Minibinder variants against a Xanthomonadaceae GNAT family N-acetyltransferase

Target acetyltransferase: MSTLIQTERLHLRLMDPDRDAADMLALLNEPGFIRNIADRKVRTLAQARDYTAERVLGSYTLNGFGMYAIVRRSDGAWLGNAGLVRRAELPGPDIGYALRAEFEGQGYALEAARGVQHYARDVLGYPELFGIVAPHNDRSAALLRKLGMEARGTLHLPPPVDEQVLVFATPGAAMVPGSP

Starting 66-residue binder: MIEEIRELFIEIIERNPEEGEELLEELRRADSKRELFYVIYKFAQRNPELFEEYVRANREWRRRRR

The site centred on a target helix carrying the acidic Asp50 and Glu54, then a largely nonpolar face of Leu57, Gly58, Thr61 and Leu62. Binder helix 3 lay against it and reached the target's Leu14 to Pro17 loop, while helix 4 covered its end and the target's Val123 to Tyr126. All structures and binding changes were computed, not measured.

1. With aspartate in place of Arg34 and valine in place of Phe37, predicted binding fell far below that of the starting binder, the first incumbent. Arg34 had formed salt bridges to target Asp50 and Glu54, whereas aspartate found no steady partner and was probably repelled. Valine kept the ring's contacts except target Glu54.

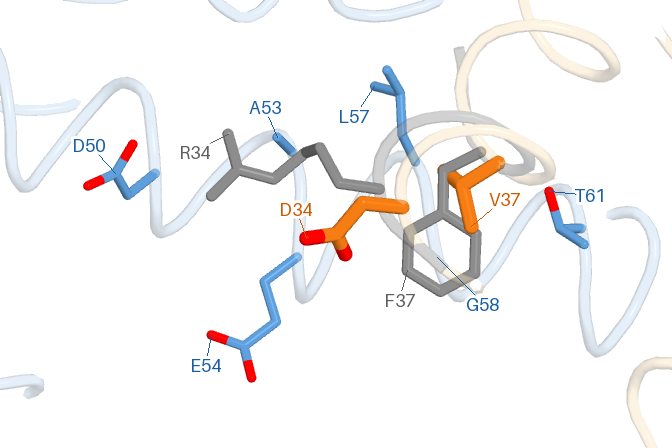
Asp34 and Val37 near target Asp50, Glu54 and Leu57, with old side chains gray, new ones orange and target residues blue. Each close-up shows one of several predicted models, with close polar atoms joined by dashes; some don't hold up in repeat predictions, and the text doesn't count them.

2. Under the variant with leucine in place of Ile5 and arginine in place of Tyr54, interaction was predicted to be strongly disfavoured. Tyr54 had hydrogen-bonded to the backbone of target Thr61, which Ile5 only grazed. The variant could not be placed reliably on the target, so its contacts were unknown.

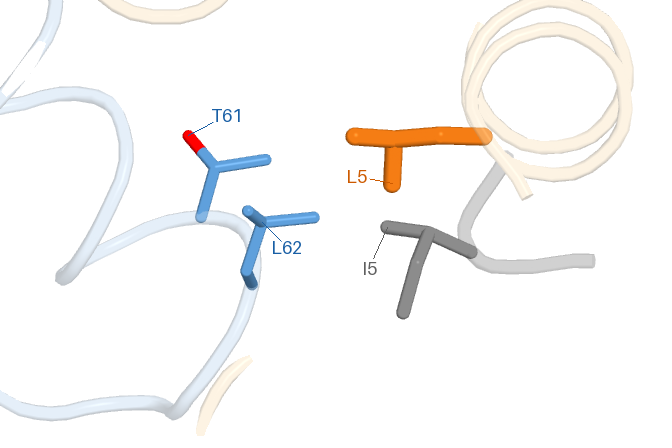
Leucine in place of Ile5, with target Thr61 and Leu62.

3. The variant with glycine in place of Ala44 and histidine in place of Asn58 was judged far worse than the incumbent in modelled binding. Histidine kept the hydrogen bond to target Leu62's backbone, and position 44 still just brushed target Leu14. Glycine may have loosened helix 3, where Tyr41 and Gln45 lost contact with target Met15 and Leu14 respectively.

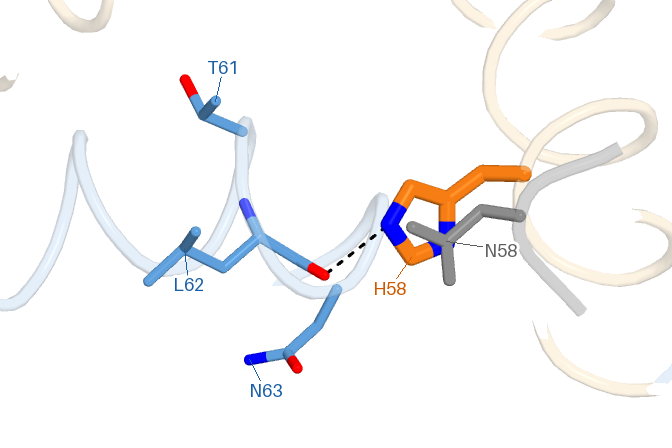
Histidine in place of Asn58, with target Leu62 and Asn63.

4. With serine in place of Asn58 and glutamine in place of Arg62, predicted binding weakened. The shorter serine lost the hydrogen bond to target Leu62's backbone. Glutamine kept its own bond to that backbone but gave up arginine's contacts with target Asn63 and Arg86. The thinner polar network was a plausible cause.

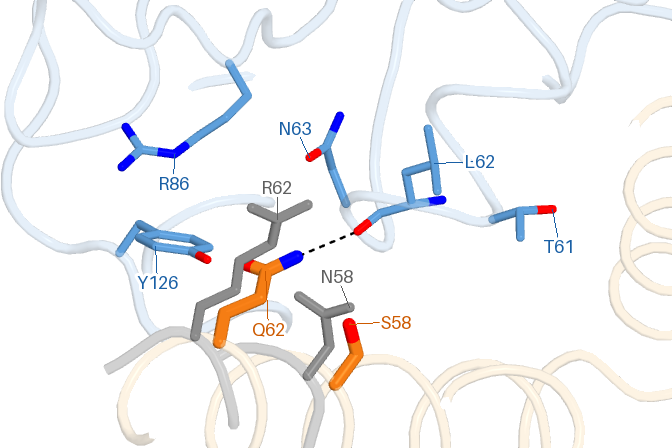
Replacements Ser58 and Gln62, with target Leu62, Asn63 and Arg86.

5. Threonine in place of Leu36 and histidine in place of Val55 were predicted to disfavour the interaction. Position 36 still only grazed target Thr61. Histidine kept valine's contact with target Leu124 but traded Gly64 for Phe65, suggesting that a larger, more polar side chain sat differently there.

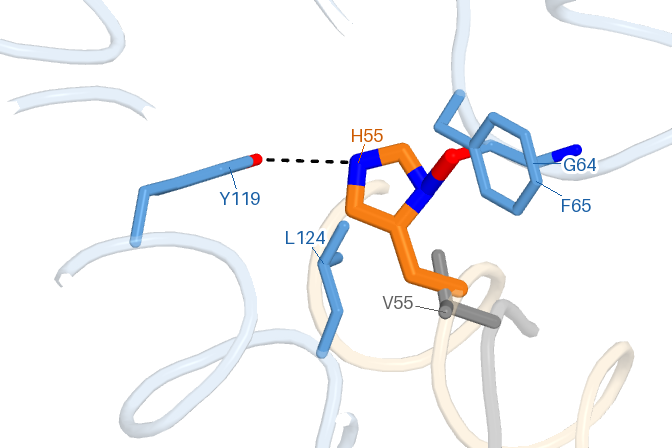
Histidine in place of Val55, with target Gly64, Phe65 and Leu124.

6. The variant with phenylalanine in place of Tyr41 and histidine in place of Arg62 was judged better in computed binding and became the incumbent. Phenylalanine stayed against target Leu14, Met15, Asp16 and Leu57, though without tyrosine's hydrogen bond to Asp16 or contact with Tyr60. Histidine kept the bond to target Leu62's backbone and probably eased charge repulsion with target Arg86. Neither replacement was tested alone.

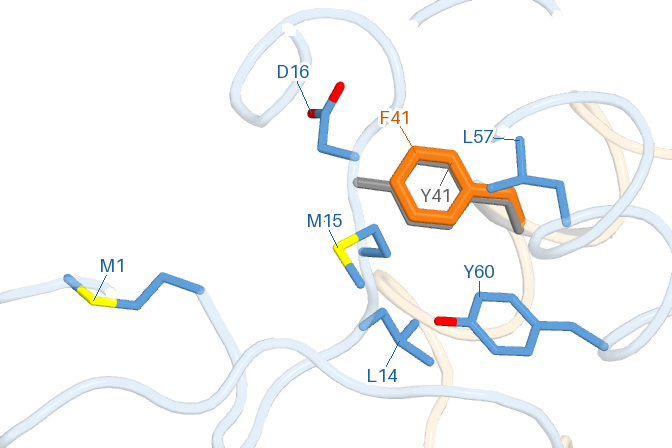
Phenylalanine in place of Tyr41, with target Leu14, Met15, Asp16 and Leu57.

7. With glutamate in place of Arg34 and leucine in place of Phe51, predicted binding weakened sharply. No dependable complex emerged. In the incumbent, Arg34 paired with target Asp50 and Phe51 rested on target Gly64. An acid again faced an acidic patch, although losing the ring may also have mattered.

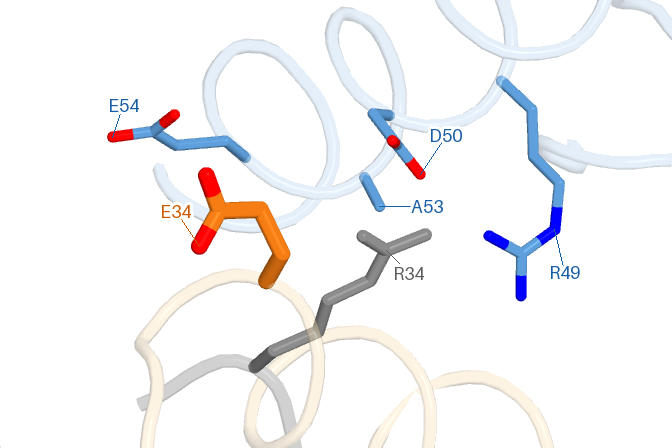
Glutamate in place of Arg34, with target Asp50 and Glu54.

8. Under the variant with glutamine in place of Leu36 and glutamate in place of Tyr38, modelled interaction was heavily disfavoured. The binder's position became uncertain. Leu36 had lain against target Thr61, and Tyr38 against target Pro17, Ala53 and Leu57, a nonpolar surface likely to suit a carboxylate poorly.

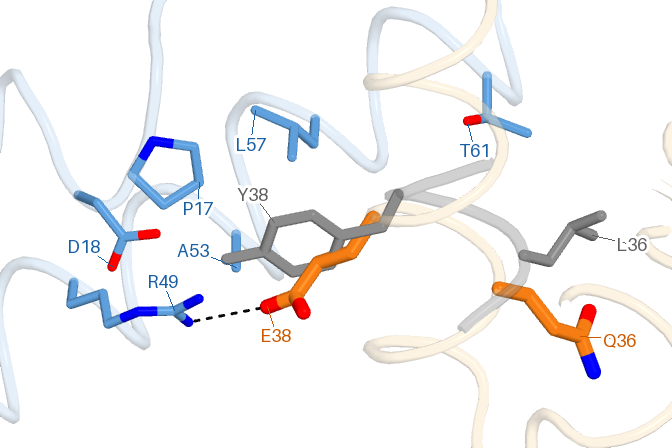
Replacements Gln36 and Glu38, with target Pro17, Ala53, Leu57 and Thr61.

9. The variant with tyrosine in place of Ile5 and isoleucine in place of Phe41 was judged far worse in predicted binding. Tyrosine reached target Leu62 as well as Thr61. Isoleucine gained target Tyr60 but lost Met15 and Asp16, suggesting that a branched side chain could not cover the loop as a flat ring did.

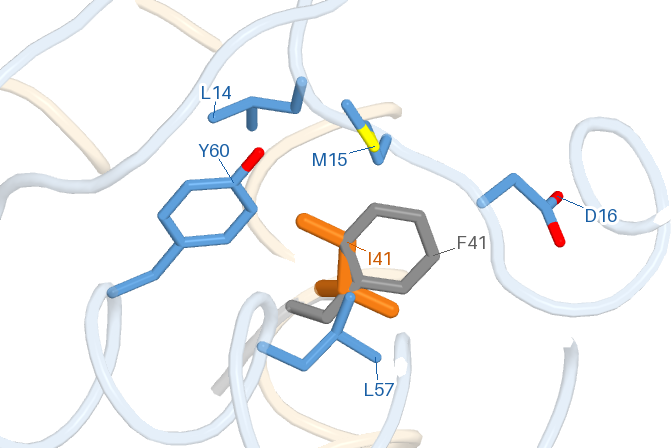
Isoleucine in place of Phe41, with target Met15, Asp16 and Tyr60.

10. With leucine in place of Arg34 and phenylalanine in place of Leu36, predicted binding improved, and both were carried forward. Leucine gave up the salt bridge to target Asp50 and lay against Ala53 and Glu54, while phenylalanine kept the contact with target Thr61. Nonpolar packing at either position may have outweighed the lost charge pair.

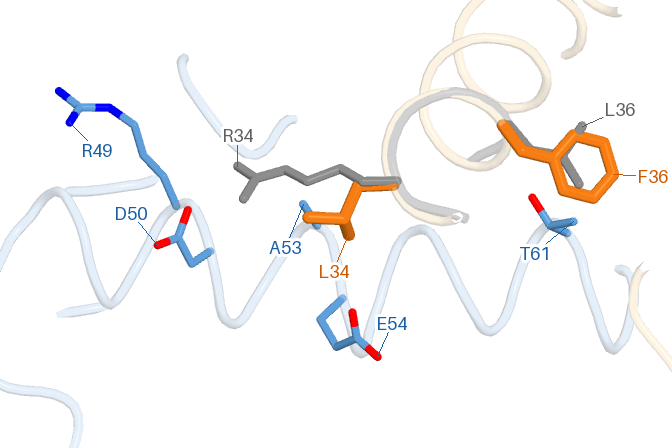
Replacements Leu34 and Phe36, with target Ala53, Glu54 and Thr61.

11. Leucine in place of Met1 and tyrosine in place of Phe37 were expected to disfavour the interaction. Leucine still met target Leu62, and tyrosine added target Glu54 to the ring's contacts with Leu57, Gly58 and Thr61. These contacts did not explain the decline, though partly burying a hydroxyl can be costly.

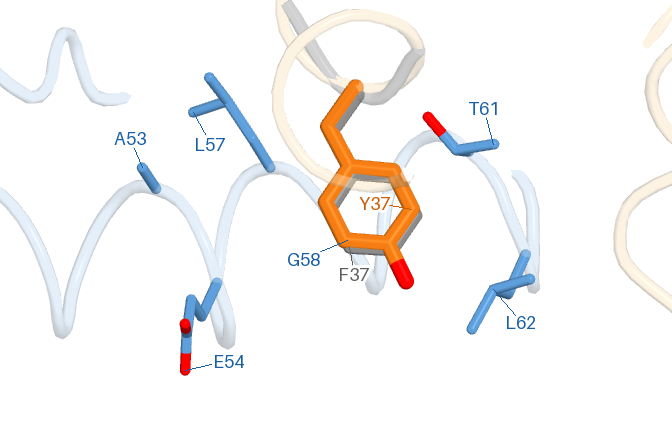
Tyrosine in place of Phe37, with target Glu54, Leu57, Gly58 and Thr61.

12. The variant with leucine in place of Val55 and phenylalanine in place of Arg59 was judged far worse in modelled binding. Leucine retained valine's partners. Phenylalanine stayed against target Gly125 and Tyr126 but could not donate arginine's hydrogen bond to the Leu124 backbone, a likely cost. Binder Glu52 also lost target Val123.

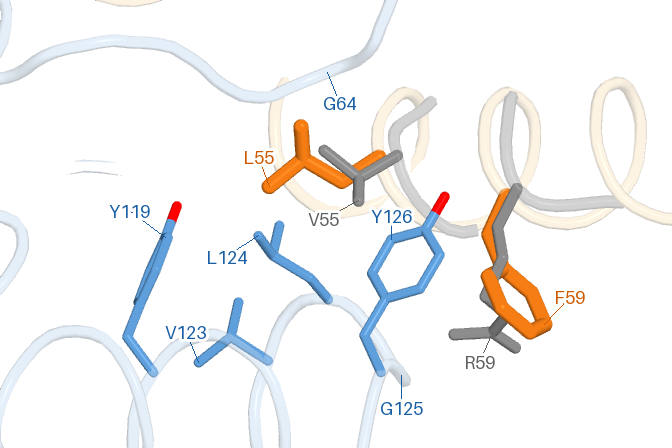
Replacements Leu55 and Phe59, with target Gly64, Leu124 and Tyr126.

13. With threonine in place of Ser32 and arginine in place of Lys42, computed binding improved, giving a new incumbent. Neither position touched the target consistently before or after, so the contacts left the gain unexplained. An effect on the binder's own structure was possible.

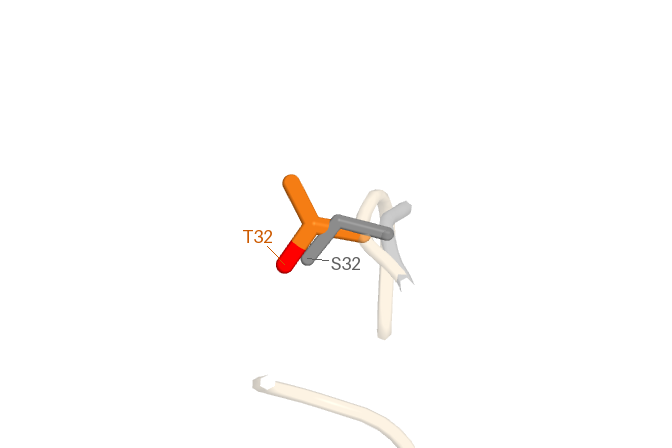
Threonine in place of Ser32, with no target residue near enough to draw.

14. Under the variant with alanine in place of Ile40 and phenylalanine in place of Arg59, predicted interaction was disfavoured. Alanine still reached target Thr61, but phenylalanine again forfeited the bond to target Leu124's backbone. Binder His62 also lost a hydrogen bond to target Asn63, and either loss may have contributed.

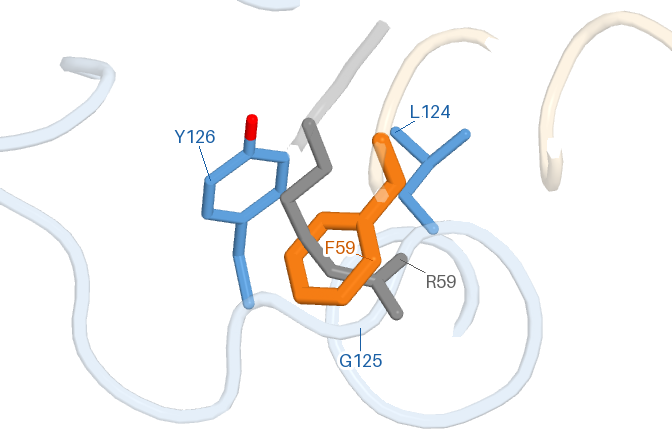
Phenylalanine in place of Arg59, with target Leu124, Gly125 and Tyr126.

15. The variant with tyrosine in place of Phe37 and leucine in place of Val55 was judged worse in computed binding. Tyrosine this time lost target Glu54, while leucine kept target Gly64 and Leu124. Binder Phe51 and Tyr54 lost packing against target Gly64 and Thr61 respectively, perhaps because the larger side chains nudged helix 4.

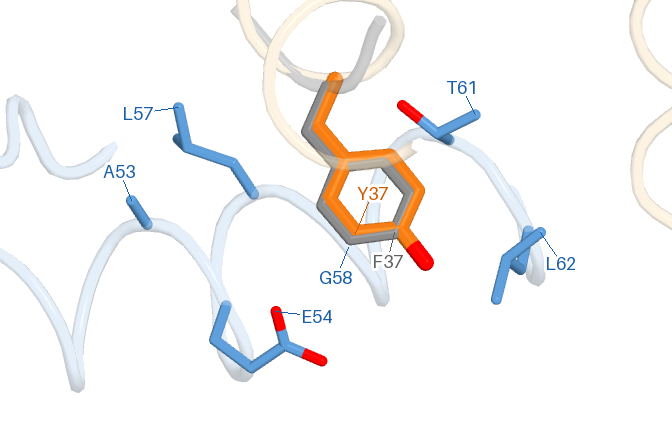
Tyrosine in place of Phe37, with target Glu54, Leu57, Thr61 and Leu62.

The best design was variant 13, carrying Thr32, Leu34, Phe36, Phe41, Arg42 and His62. It was predicted to bind far better than the starting binder, with a confidently modelled interface.

Final binder: MIEEIRELFIEIIERNPEEGEELLEELRRADTKLEFFYVIFRFAQRNPELFEEYVRANREWHRRRR

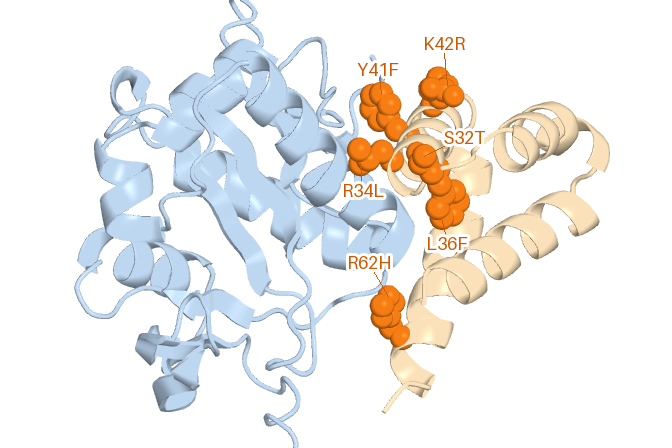
The final complex, with the target pale blue, the binder pale orange and the replaced side chains as orange spheres.

The predictions favoured a largely nonpolar face on binder helix 3, with Phe37, Tyr38 and Phe41 around target Leu57, and Phe36 and Ile40 on target Thr61. At the acidic edge they accepted leucine at binder position 34, while Lys33 paired with target Glu54 in the final model. On helix 4 they favoured a compact Val55 and hydrogen-bond donors aimed at the target backbone: Tyr54 to Thr61, Asn58 and His62 to Leu62, and Arg59 to Leu124.

They ran against binders with acids at 34 or 38, polar residues at 36, valine or tyrosine at 37, isoleucine at 41, larger residues at 55, serine or histidine at 58, or phenylalanine at 59. Because every variant carried two replacements, each of these single-position preferences remained an inference.